Researcher: The target is a carrier domain-containing protein from Alphaproteobacteria, and its sequence is MASDKGEAEITAWCVAHLAKGLRRPAEKIDPQAKFTRLGVDSAMAVYLVAELEEWLGRELAPELAFEYPTIATLARHLAGEPD
The starting binder is an antibody Fv, heavy chain (HC) then light chain (LC), each numbered sequentially: VH: EVQLQQSGPELVKPGASVKMSCKASGYTFTSWYMHWVKQKPGQGLEWIGYINPKKGNTKYNEKFKGKATLTSDKSSSTAYMELSSLTSEDSAVYYCARLSSPFYWGQGTLVTVSA VL: DIVMTQSPATLSVTPGDRVSLSCRASQSVLAILHWYRQKSHESPRLLIKYATTLNSGIPSRFSGSGSGSDFTLSINSVEPEDVGVYYCQNYLMRTATFGSGTKLEIK

Backbone model:
Amino acid sequence: MASDKGEAEITAWCVAHLAKGLRRPAEKIDPQAKFTRLGVDSAMAVYLVAELEEWLGRELAPELAFEYPTIATLARHLAGEPD
Amino acid sequence: EVQLQQSGPELVKPGASVKMSCKASGYTFTSWYMHWVKQKPGQGLEWIGYINPKKGNTKYNEKFKGKATLTSDKSSSTAYMELSSLTSEDSAVYYCARLSSPFYWGQGTLVTVSA
Amino acid sequence: DIVMTQSPATLSVTPGDRVSLSCRASQSVLAILHWYRQKSHESPRLLIKYATTLNSGIPSRFSGSGSGSDFTLSINSVEPEDVGVYYCQNYLMRTATFGSGTKLEIK
Repeated sequence: MASDKGEAEITAWCVAHLAKGLRRPAEKIDPQAKFTRLGVDSAMAVYLVAELEEWLGRELAPELAFEYPTIATLARHLAGEPD
Repeated sequence: EVQLQQSGPELVKPGASVKMSCKASGYTFTSWYMHWVKQKPGQGLEWIGYINPKKGNTKYNEKFKGKATLTSDKSSSTAYMELSSLTSEDSAVYYCARLSSPFYWGQGTLVTVSA
Repeated sequence: DIVMTQSPATLSVTPGDRVSLSCRASQSVLAILHWYRQKSHESPRLLIKYATTLNSGIPSRFSGSGSGSDFTLSINSVEPEDVGVYYCQNYLMRTATFGSGTKLEIK
């Protein structure tokens, strides 16, 4: 129950949320681009992780977006974490 | 509705120990770290430490190592803090809290150490 | 250990004033910085999370700014209900450290 989201679903979720936050079409959010290249500042990156933990229903380390600085690497890490 | 319900006030003598509780409801207890915070009367907030209820691992502020012991019980969704070798410096309100989004605080447990 | 320094220690204001409260960290805490207000005999109430995000149910007169090591909480137009002690708190590496607080009072 706690970790039933896969890498593709997490990627799509992050794309949608950053698209809304940056006021861009989702197709303009490259999951392979670093957050800094996408225009995501430190507060937005930390807030993305905060929204992810609410959606996933489990606590995440707040600095994860700095350790995994693309949507793709972050989503892969989160999908691969053991329960 | 999420709640962190703390046990009632304690009046204790120097040298004794006290164990207080924090019962969580409205969320999956094991998915979130539980923190404890001290506040002496008229003073600021001081972090004591956390417990991860899923794994049972803890981390303490160095000031509270040997003073505070954090435990939890998954089956009752309850976190516990025991304070040992009490002195007047331990007289305070003690909060349990989730310090990540979404944030929640218990109502506090007053501990009064008096001879 | 990260030291959180708040200033001023006490701020006396008139309702309607715009005020700013300062919080400085001894090293970067990125944006993992939260602001609370505590009224007498109550648990702290979260106002701003992650430096700039207004918490649900908090009036829009509150705002936060800053990142790294220098942070500001602003109250656009102080109301009498805003009396209390304001704390900043970092959460870098799940280690919480609170500032010493700023007491806001009405003249």
Every structure here is a model, and every effect on binding is a prediction scored from such models, not a measurement. Round 1 makes four mutations: HC W32Y in loop H1, HC K54H in H2, HC S100Y in H3 and LC R94L in L3. In the parent, W32 packs against target E53, G57, R58 and E59, K54 hydrogen-bonds to the backbone of target D83, S100 hydrogen-bonds to target E59, and R94 forms a salt bridge with that same E59. What happens?

Modeller: The variant scores far below the parent, which stays. The model no longer places the binder confidently, so no new contacts can be read. One likely factor is R94L: leucine has no charge to pair with target E59. The other three mutations may matter as well.

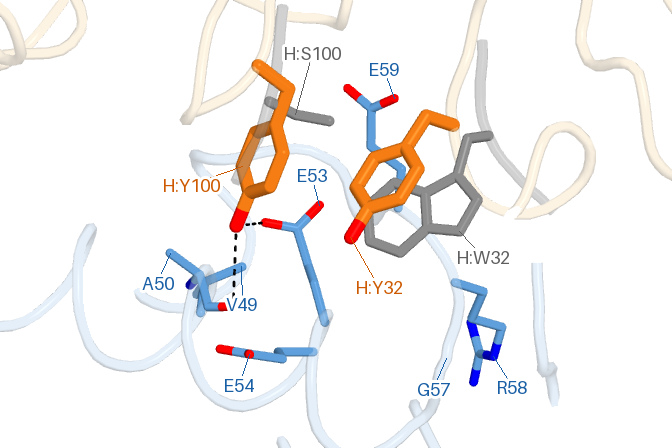
HC S100Y and W32Y near target E53, G57, R58 and E59, with the old side chains in gray, the new ones in orange and the target's residues in blue. Here and below, any dashes link polar atoms that lie close in one sampled model; only those that persist from model to model count as bonds in the text.

Researcher: Round 2 stays in H3, with HC S100G and HC P102N. S100 hydrogen-bonds to target E59, and P102 packs against target E54. Does trimming one and swapping the other matter?

Modeller: It scores above the parent, so this pair is carried forward. Neither G100 nor N102 keeps a steady contact with the target, though their neighbour HC S101 gains a hydrogen bond to target E53. That gain may help, but the contacts don't fully explain the result, and the two mutations can't be separated.

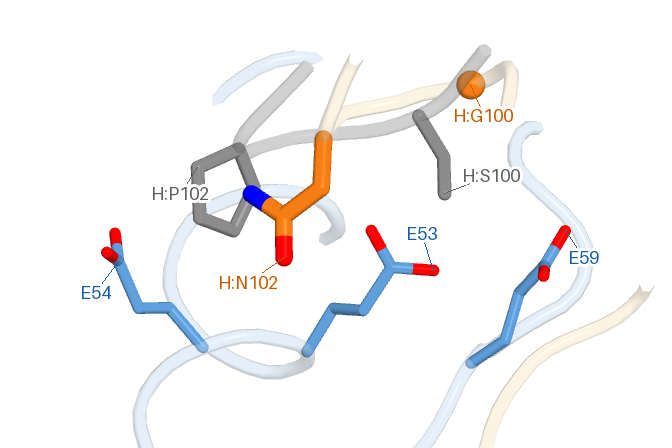
HC S100G and P102N beside target E53, E54 and E59.

Researcher: Round 3 pairs HC S31N in H1 with HC N102P, which restores the original proline. S31 packs against target R58 and shares a backbone-to-backbone hydrogen bond with target E59; N102 has no steady contact.

Modeller: The score is about level with the parent, which stays. N31 keeps both of the serine's contacts, and its side chain adds a hydrogen bond to the backbone of target G57. P102 packs on target E54 again, but HC S101 loses its hydrogen bond to target E53. Perhaps the gains and the loss roughly cancel.

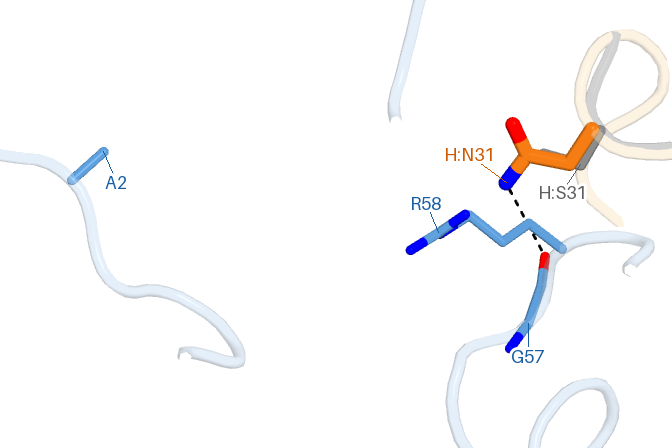
HC S31N with target A2, G57 and R58.

Researcher: Round 4 spreads out: HC W32N, LC L30S in L1, and LC M93E and R94S in L3. W32 covers target E53, G57, R58 and E59, L30 sits on target F66, M93 makes a backbone hydrogen bond to target E63, and R94 holds its salt bridge with target E59.

Modeller: Far below the parent, which is kept. The binder's placement is uncertain again, so contacts can't be compared. The swaps remove a large aromatic, a greasy side chain and a positive charge, and M93E puts an acid near the target's own E63. Any of these could hurt; the round doesn't say which dominates.

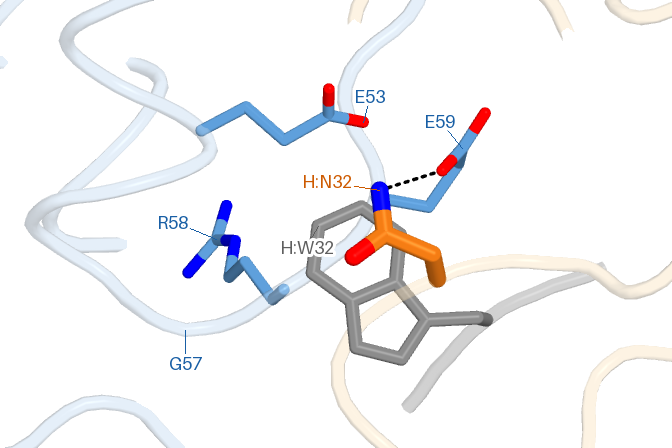
HC W32N with target E53, G57, R58 and E59.

Researcher: Round 5 puts leucine at two heavy-chain positions, W32L and S101L. W32 has the contacts just described, while S101 packs on target A50 and E53 and hydrogen-bonds to E53.

Modeller: This one also scores far below, and the parent stands. There is no reliable placement to read contacts from. Leucine is smaller than tryptophan and not aromatic, so it probably covers the G57 to E59 stretch less well, but S101L could share the blame.

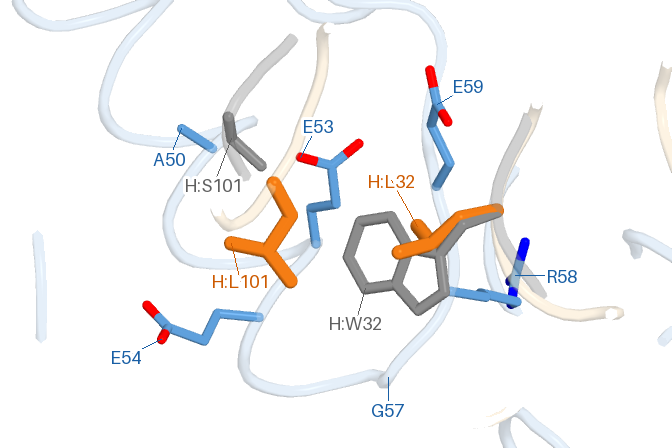
HC S101L and W32L, laid onto the earlier design's pose, near target A50, E53, G57 and E59.

Researcher: Round 6 moves to L3 with LC Y91S and LC L92E. Y91 hydrogen-bonds to target E59 and packs on target P62; L92 only grazes target E63.

Modeller: The variant scores below the parent, so nothing changes. S91 has no steady contact with the target, and E92 still just grazes E63. Serine is probably too small to replace the tyrosine's contacts, though an acid near target E63 may not help either.

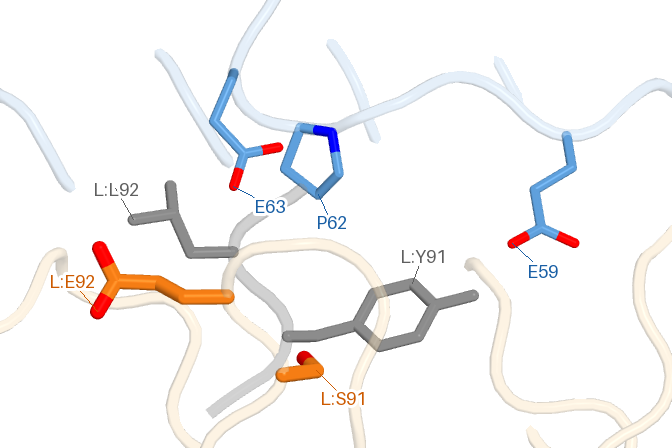
LC Y91S and L92E by target E59, P62 and E63.

Researcher: Round 7 tries HC S31D in H1 and HC L99Y in H3. S31 touches target R58 and E59 as before, and L99 has no steady contact.

Modeller: It scores below the parent, which stays. Yet D31 keeps both of the serine's contacts and Y99 still makes none, so the contacts don't explain the drop.

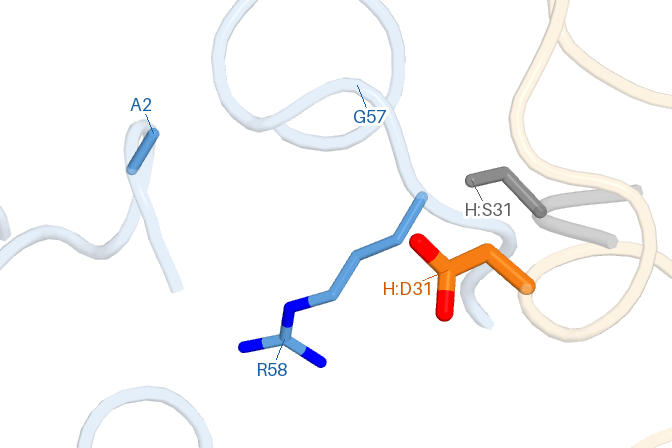
HC S31D with target A2, G57 and R58.

Researcher: Round 8 brings back HC N102P, now with HC S101F. S101 packs on target A50 and E53 and hydrogen-bonds to E53; N102 has no steady contact.

Modeller: This scores above the parent and becomes the new one. F101 packs on target A50, E53 and E54 and makes a backbone hydrogen bond to E53, while P102 rests on E54. LC K49 gains packing on target Y47, and HC W32 loses its packing on E53. The larger, aromatic F101 probably covers more of the target. Round 3, where the proline returned without it, is only about level, which hints at the phenylalanine but doesn't prove it.

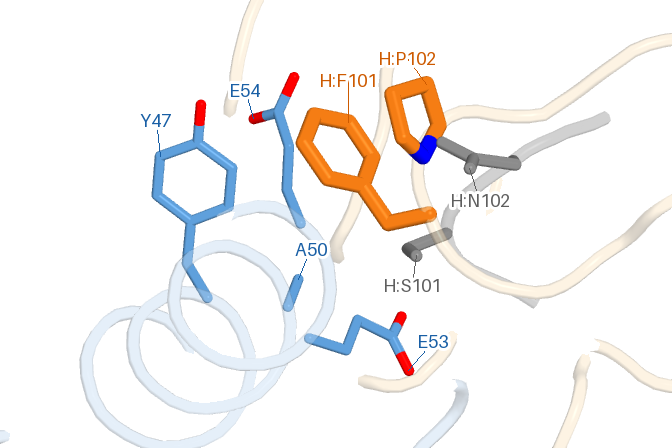
HC S101F and N102P around target Y47, A50, E53 and E54.

Researcher: Round 9 tests HC Y33D in H1 with LC A31S in L1. Y33 packs on target E59 and makes a backbone hydrogen bond to it; A31 packs on target S42 and A43.

Modeller: There is no clear change, so the parent stays. D33 keeps the tyrosine's contacts but sets a negative charge near target E59, while S31 keeps the alanine's packing and adds a hydrogen bond to S42. LC R94 also gains packing on E59. The like charges may offset the gains.

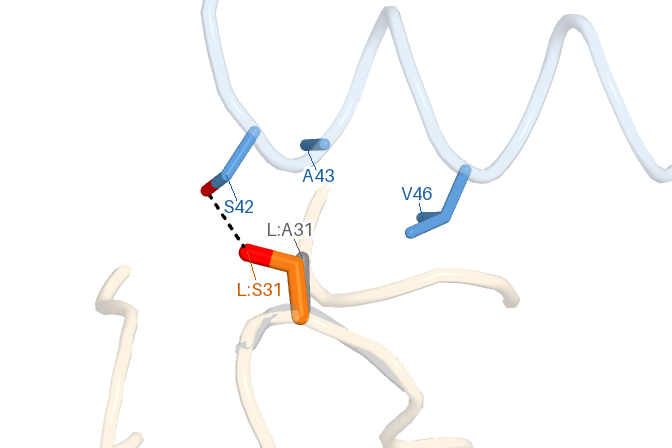
LC A31S with target S42, A43 and V46.

Researcher: Round 10 takes the same HC position to histidine, Y33H, alongside LC L30F. Y33 contacts target E59, and L30 packs on target F66.

Modeller: Below the parent, which is retained. H33 keeps the earlier contacts and even adds a side-chain hydrogen bond to E59, and F30 still packs on F66. The contacts give no reason for the lower score.

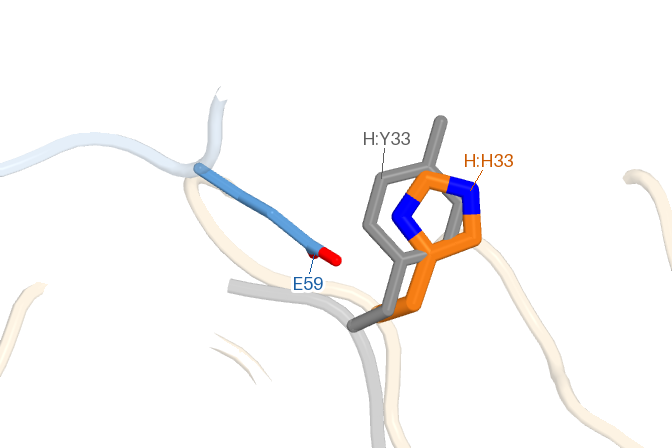
HC Y33H beside target E59.

Researcher: Round 11 changes two light-chain residues, A31Y in L1 and Y50L in L2. A31 packs on target S42 and A43, and Y50 on target V46, Y47 and A50.

Modeller: It scores below, and the parent stays. Y31 holds the alanine's contacts, while L50 loses A50. Elsewhere, HC W32 gains packing on target E53 and a hydrogen bond to the G57 backbone, but HC K54 loses its bond to the D83 backbone, HC F101 its packing on E54 and LC K49 its packing on Y47. Those scattered losses may outweigh the gains.

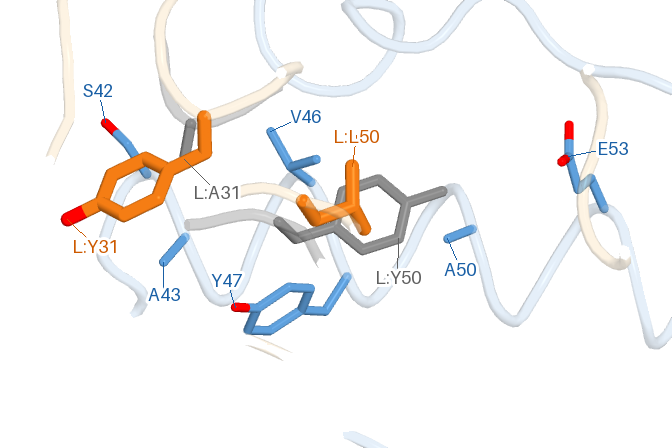
LC Y50L and A31Y among target S42, A43, V46, Y47 and A50.

Researcher: Round 12 stays in L1 with LC L30F and LC I32R. L30 packs on target F66, and I32 on target V46, P62 and E63.

Modeller: Far below the parent, which is kept, and with no trustworthy placement. L30F kept a confident one in round 10, so I32R is the likelier problem: a long, charged side chain suits the greasy surface of V46 and P62 poorly.

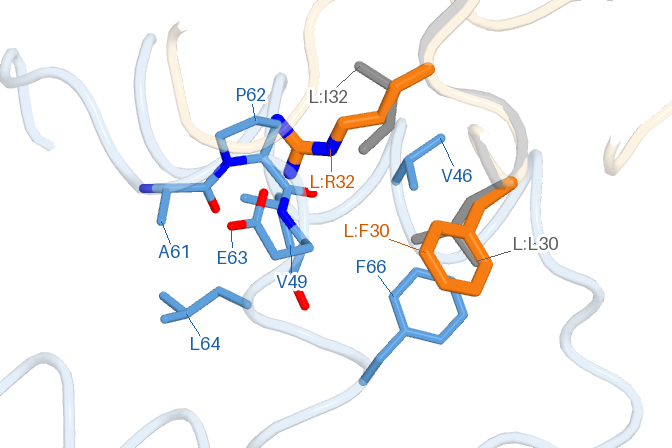
LC I32R and L30F, laid onto the earlier design's pose, near target V46, P62, E63 and F66.

Researcher: Round 13 combines HC S31N with three light-chain mutations: K49N in the framework, and Y50S and T52S in L2. S31 touches target R58 and E59, K49 packs on target Y47, Y50 on V46, Y47 and A50, and T52 grazes A43.

Modeller: The variant scores above the parent and replaces it. N31 keeps the serine's contacts and adds a hydrogen bond to the G57 backbone, where HC W32 gains one too, along with packing on E53. N49 still packs on Y47, S50 keeps V46 and Y47 but gives up A50, and S52 still grazes A43. LC M93 loses its packing on E63. The new polar contacts at G57 may help, but S31N was about neutral in round 3, so no single mutation earns the credit.

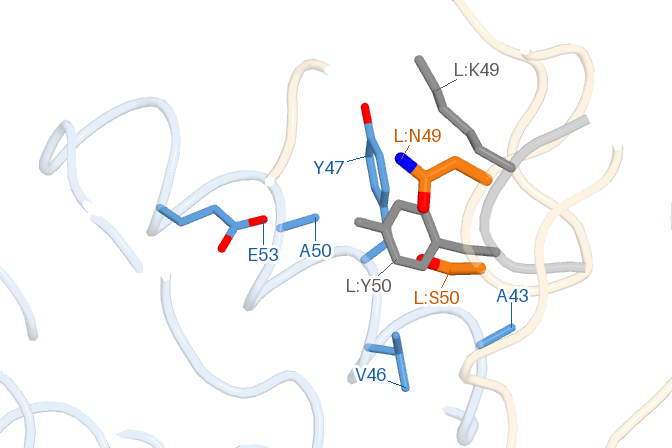
LC Y50S and K49N near target A43, V46, Y47 and A50.

Researcher: Round 14 has HC G100N and P102Y in H3, plus LC N49L and S52A. G100 grazes target E53 and E59, P102 packs on E54, N49 packs on Y47, and S52 grazes A43.

Modeller: It scores far below, so the parent stays, even though N100 gains hydrogen bonds to target E53 and the L60 backbone and packs on E59 and P62. Y102 leaves E54 for A50, and L49 and A52 contact what their predecessors did. HC F101 loses its backbone hydrogen bond to E53 and its packing on E54, moving onto V46, V49 and P62. The bulkier neighbours probably push F101 out of a better arrangement.

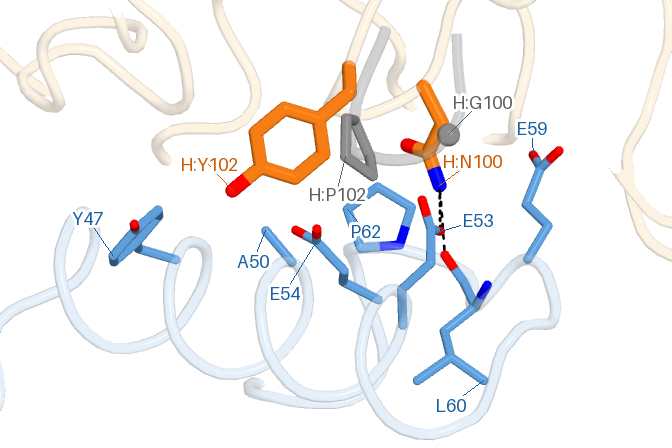
HC G100N and P102Y with target A50, E53, E54, E59 and L60.

Researcher: Round 15 makes HC Y33K, LC S50R, LC M93H and LC R94K. Y33 contacts target E59, S50 packs on V46 and Y47, M93 has its backbone hydrogen bond to E63, and R94 its salt bridge with E59.

Modeller: Far below the parent, which stays, and the whole binder shifts on the target. K33 keeps its contacts with E59, but R50 holds only Y47, H93 has no steady contact, and K94 merely brushes E59 and P62. HC F101, HC P102 and LC N49 lose packing as well. Losing the salt bridge probably hurts, though four mutations are tangled together.

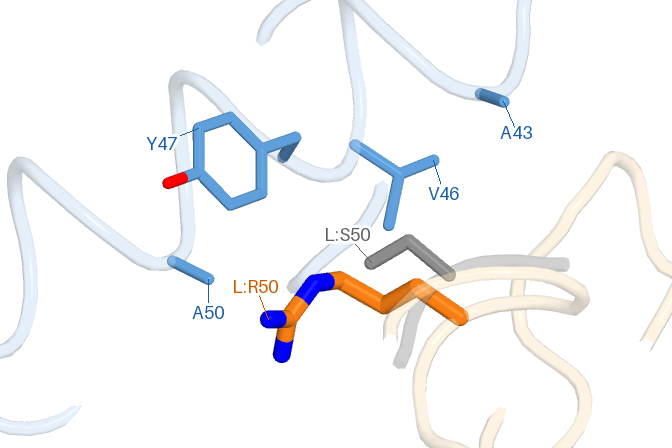
LC S50R near target A43, V46, Y47 and A50.

Researcher: Round 16 makes HC G100I, LC L30R, LC S50T and LC R94Y. G100 grazes target E53 and E59, L30 packs on F66, S50 on V46 and Y47, and R94 pairs with E59.

Modeller: Again far below, with no dependable placement, and the parent is unchanged. R94Y removes the charge that pairs with E59, and L30R puts a charge against the greasy F66; either could contribute.

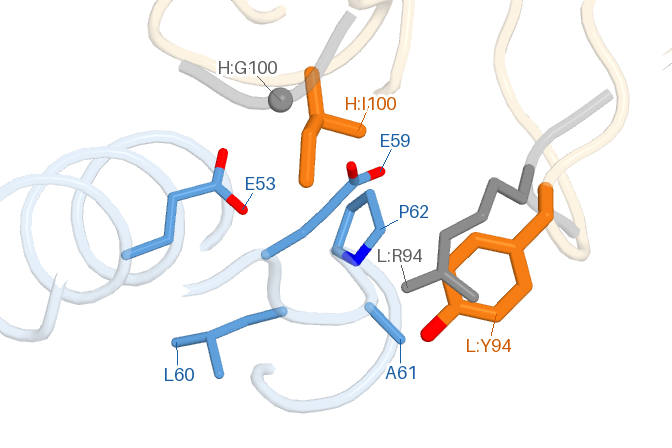
LC R94Y and HC G100I, laid onto the earlier design's pose, near target E53, E59, L60 and P62.

Researcher: Which design comes out on top, and how does it differ from the start?

Modeller: The round 13 design is the overall best, and it scores far above the start. It carries HC S31N, S100G and S101F, and LC K49N, Y50S and T52S; HC P102 is back to the original proline. Its sequence, HC then LC: VH: EVQLQQSGPELVKPGASVKMSCKASGYTFTNWYMHWVKQKPGQGLEWIGYINPKKGNTKYNEKFKGKATLTSDKSSSTAYMELSSLTSEDSAVYYCARLGFPFYWGQGTLVTVSA VL: DIVMTQSPATLSVTPGDRVSLSCRASQSVLAILHWYRQKSHESPRLLINSASTLNSGIPSRFSGSGSGSDFTLSINSVEPEDVGVYYCQNYLMRTATFGSGTKLEIK

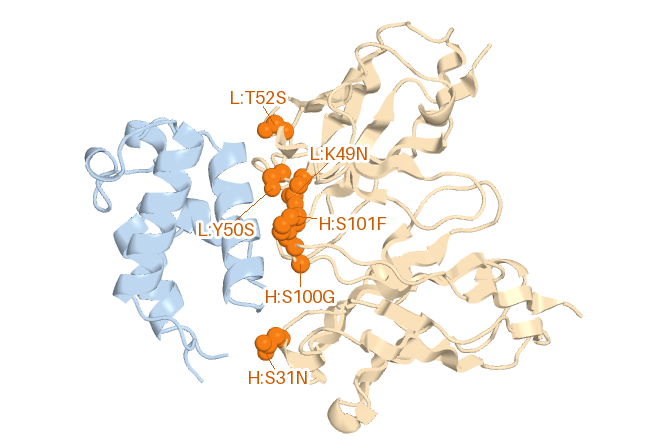
The whole final complex, with the target in pale blue, the binder in pale orange and the side chains that differ from the start as orange spheres.

Researcher: So what does this target want from a binder?

Modeller: The predictions favor a binder that answers two features: the acids E53, E54, E59 and E63, and the greasy surface formed by V46, A50, P62 and F66.

For the acids, keep arginine at LC 94. Leucine, serine, lysine and tyrosine there all sit in rounds that score far below, though always with other mutations. Keep tyrosine at LC 91, which also reaches E59.

HC 32 favors tryptophan over G57 to E59; tyrosine, asparagine and leucine all fall far below, again in company. HC 31 accepts serine or asparagine, while aspartate appears in a weaker round. At HC 33, tyrosine is the safe choice: aspartate comes out about level, and histidine and lysine appear in rounds that score lower.

For the greasy surface, keep isoleucine at LC 32 and leucine at LC 30. Phenylalanine at LC 30 still packs on F66, but both of its rounds score lower. LC 31 looks best small.

In H3, glycine at HC 100 beside phenylalanine at HC 101 is the favored pattern, while tyrosine, asparagine and isoleucine at 100 all appear in rounds far below. At HC 102, proline works well with F101. In L2, serine at LC 50 belongs to the best design, but its own share is unknown.

Avoid losing the charge at LC 94, placing a charge at LC 30 or 32, and crowding HC 100. And don't judge by contacts alone: round 14 gains several and still scores far below.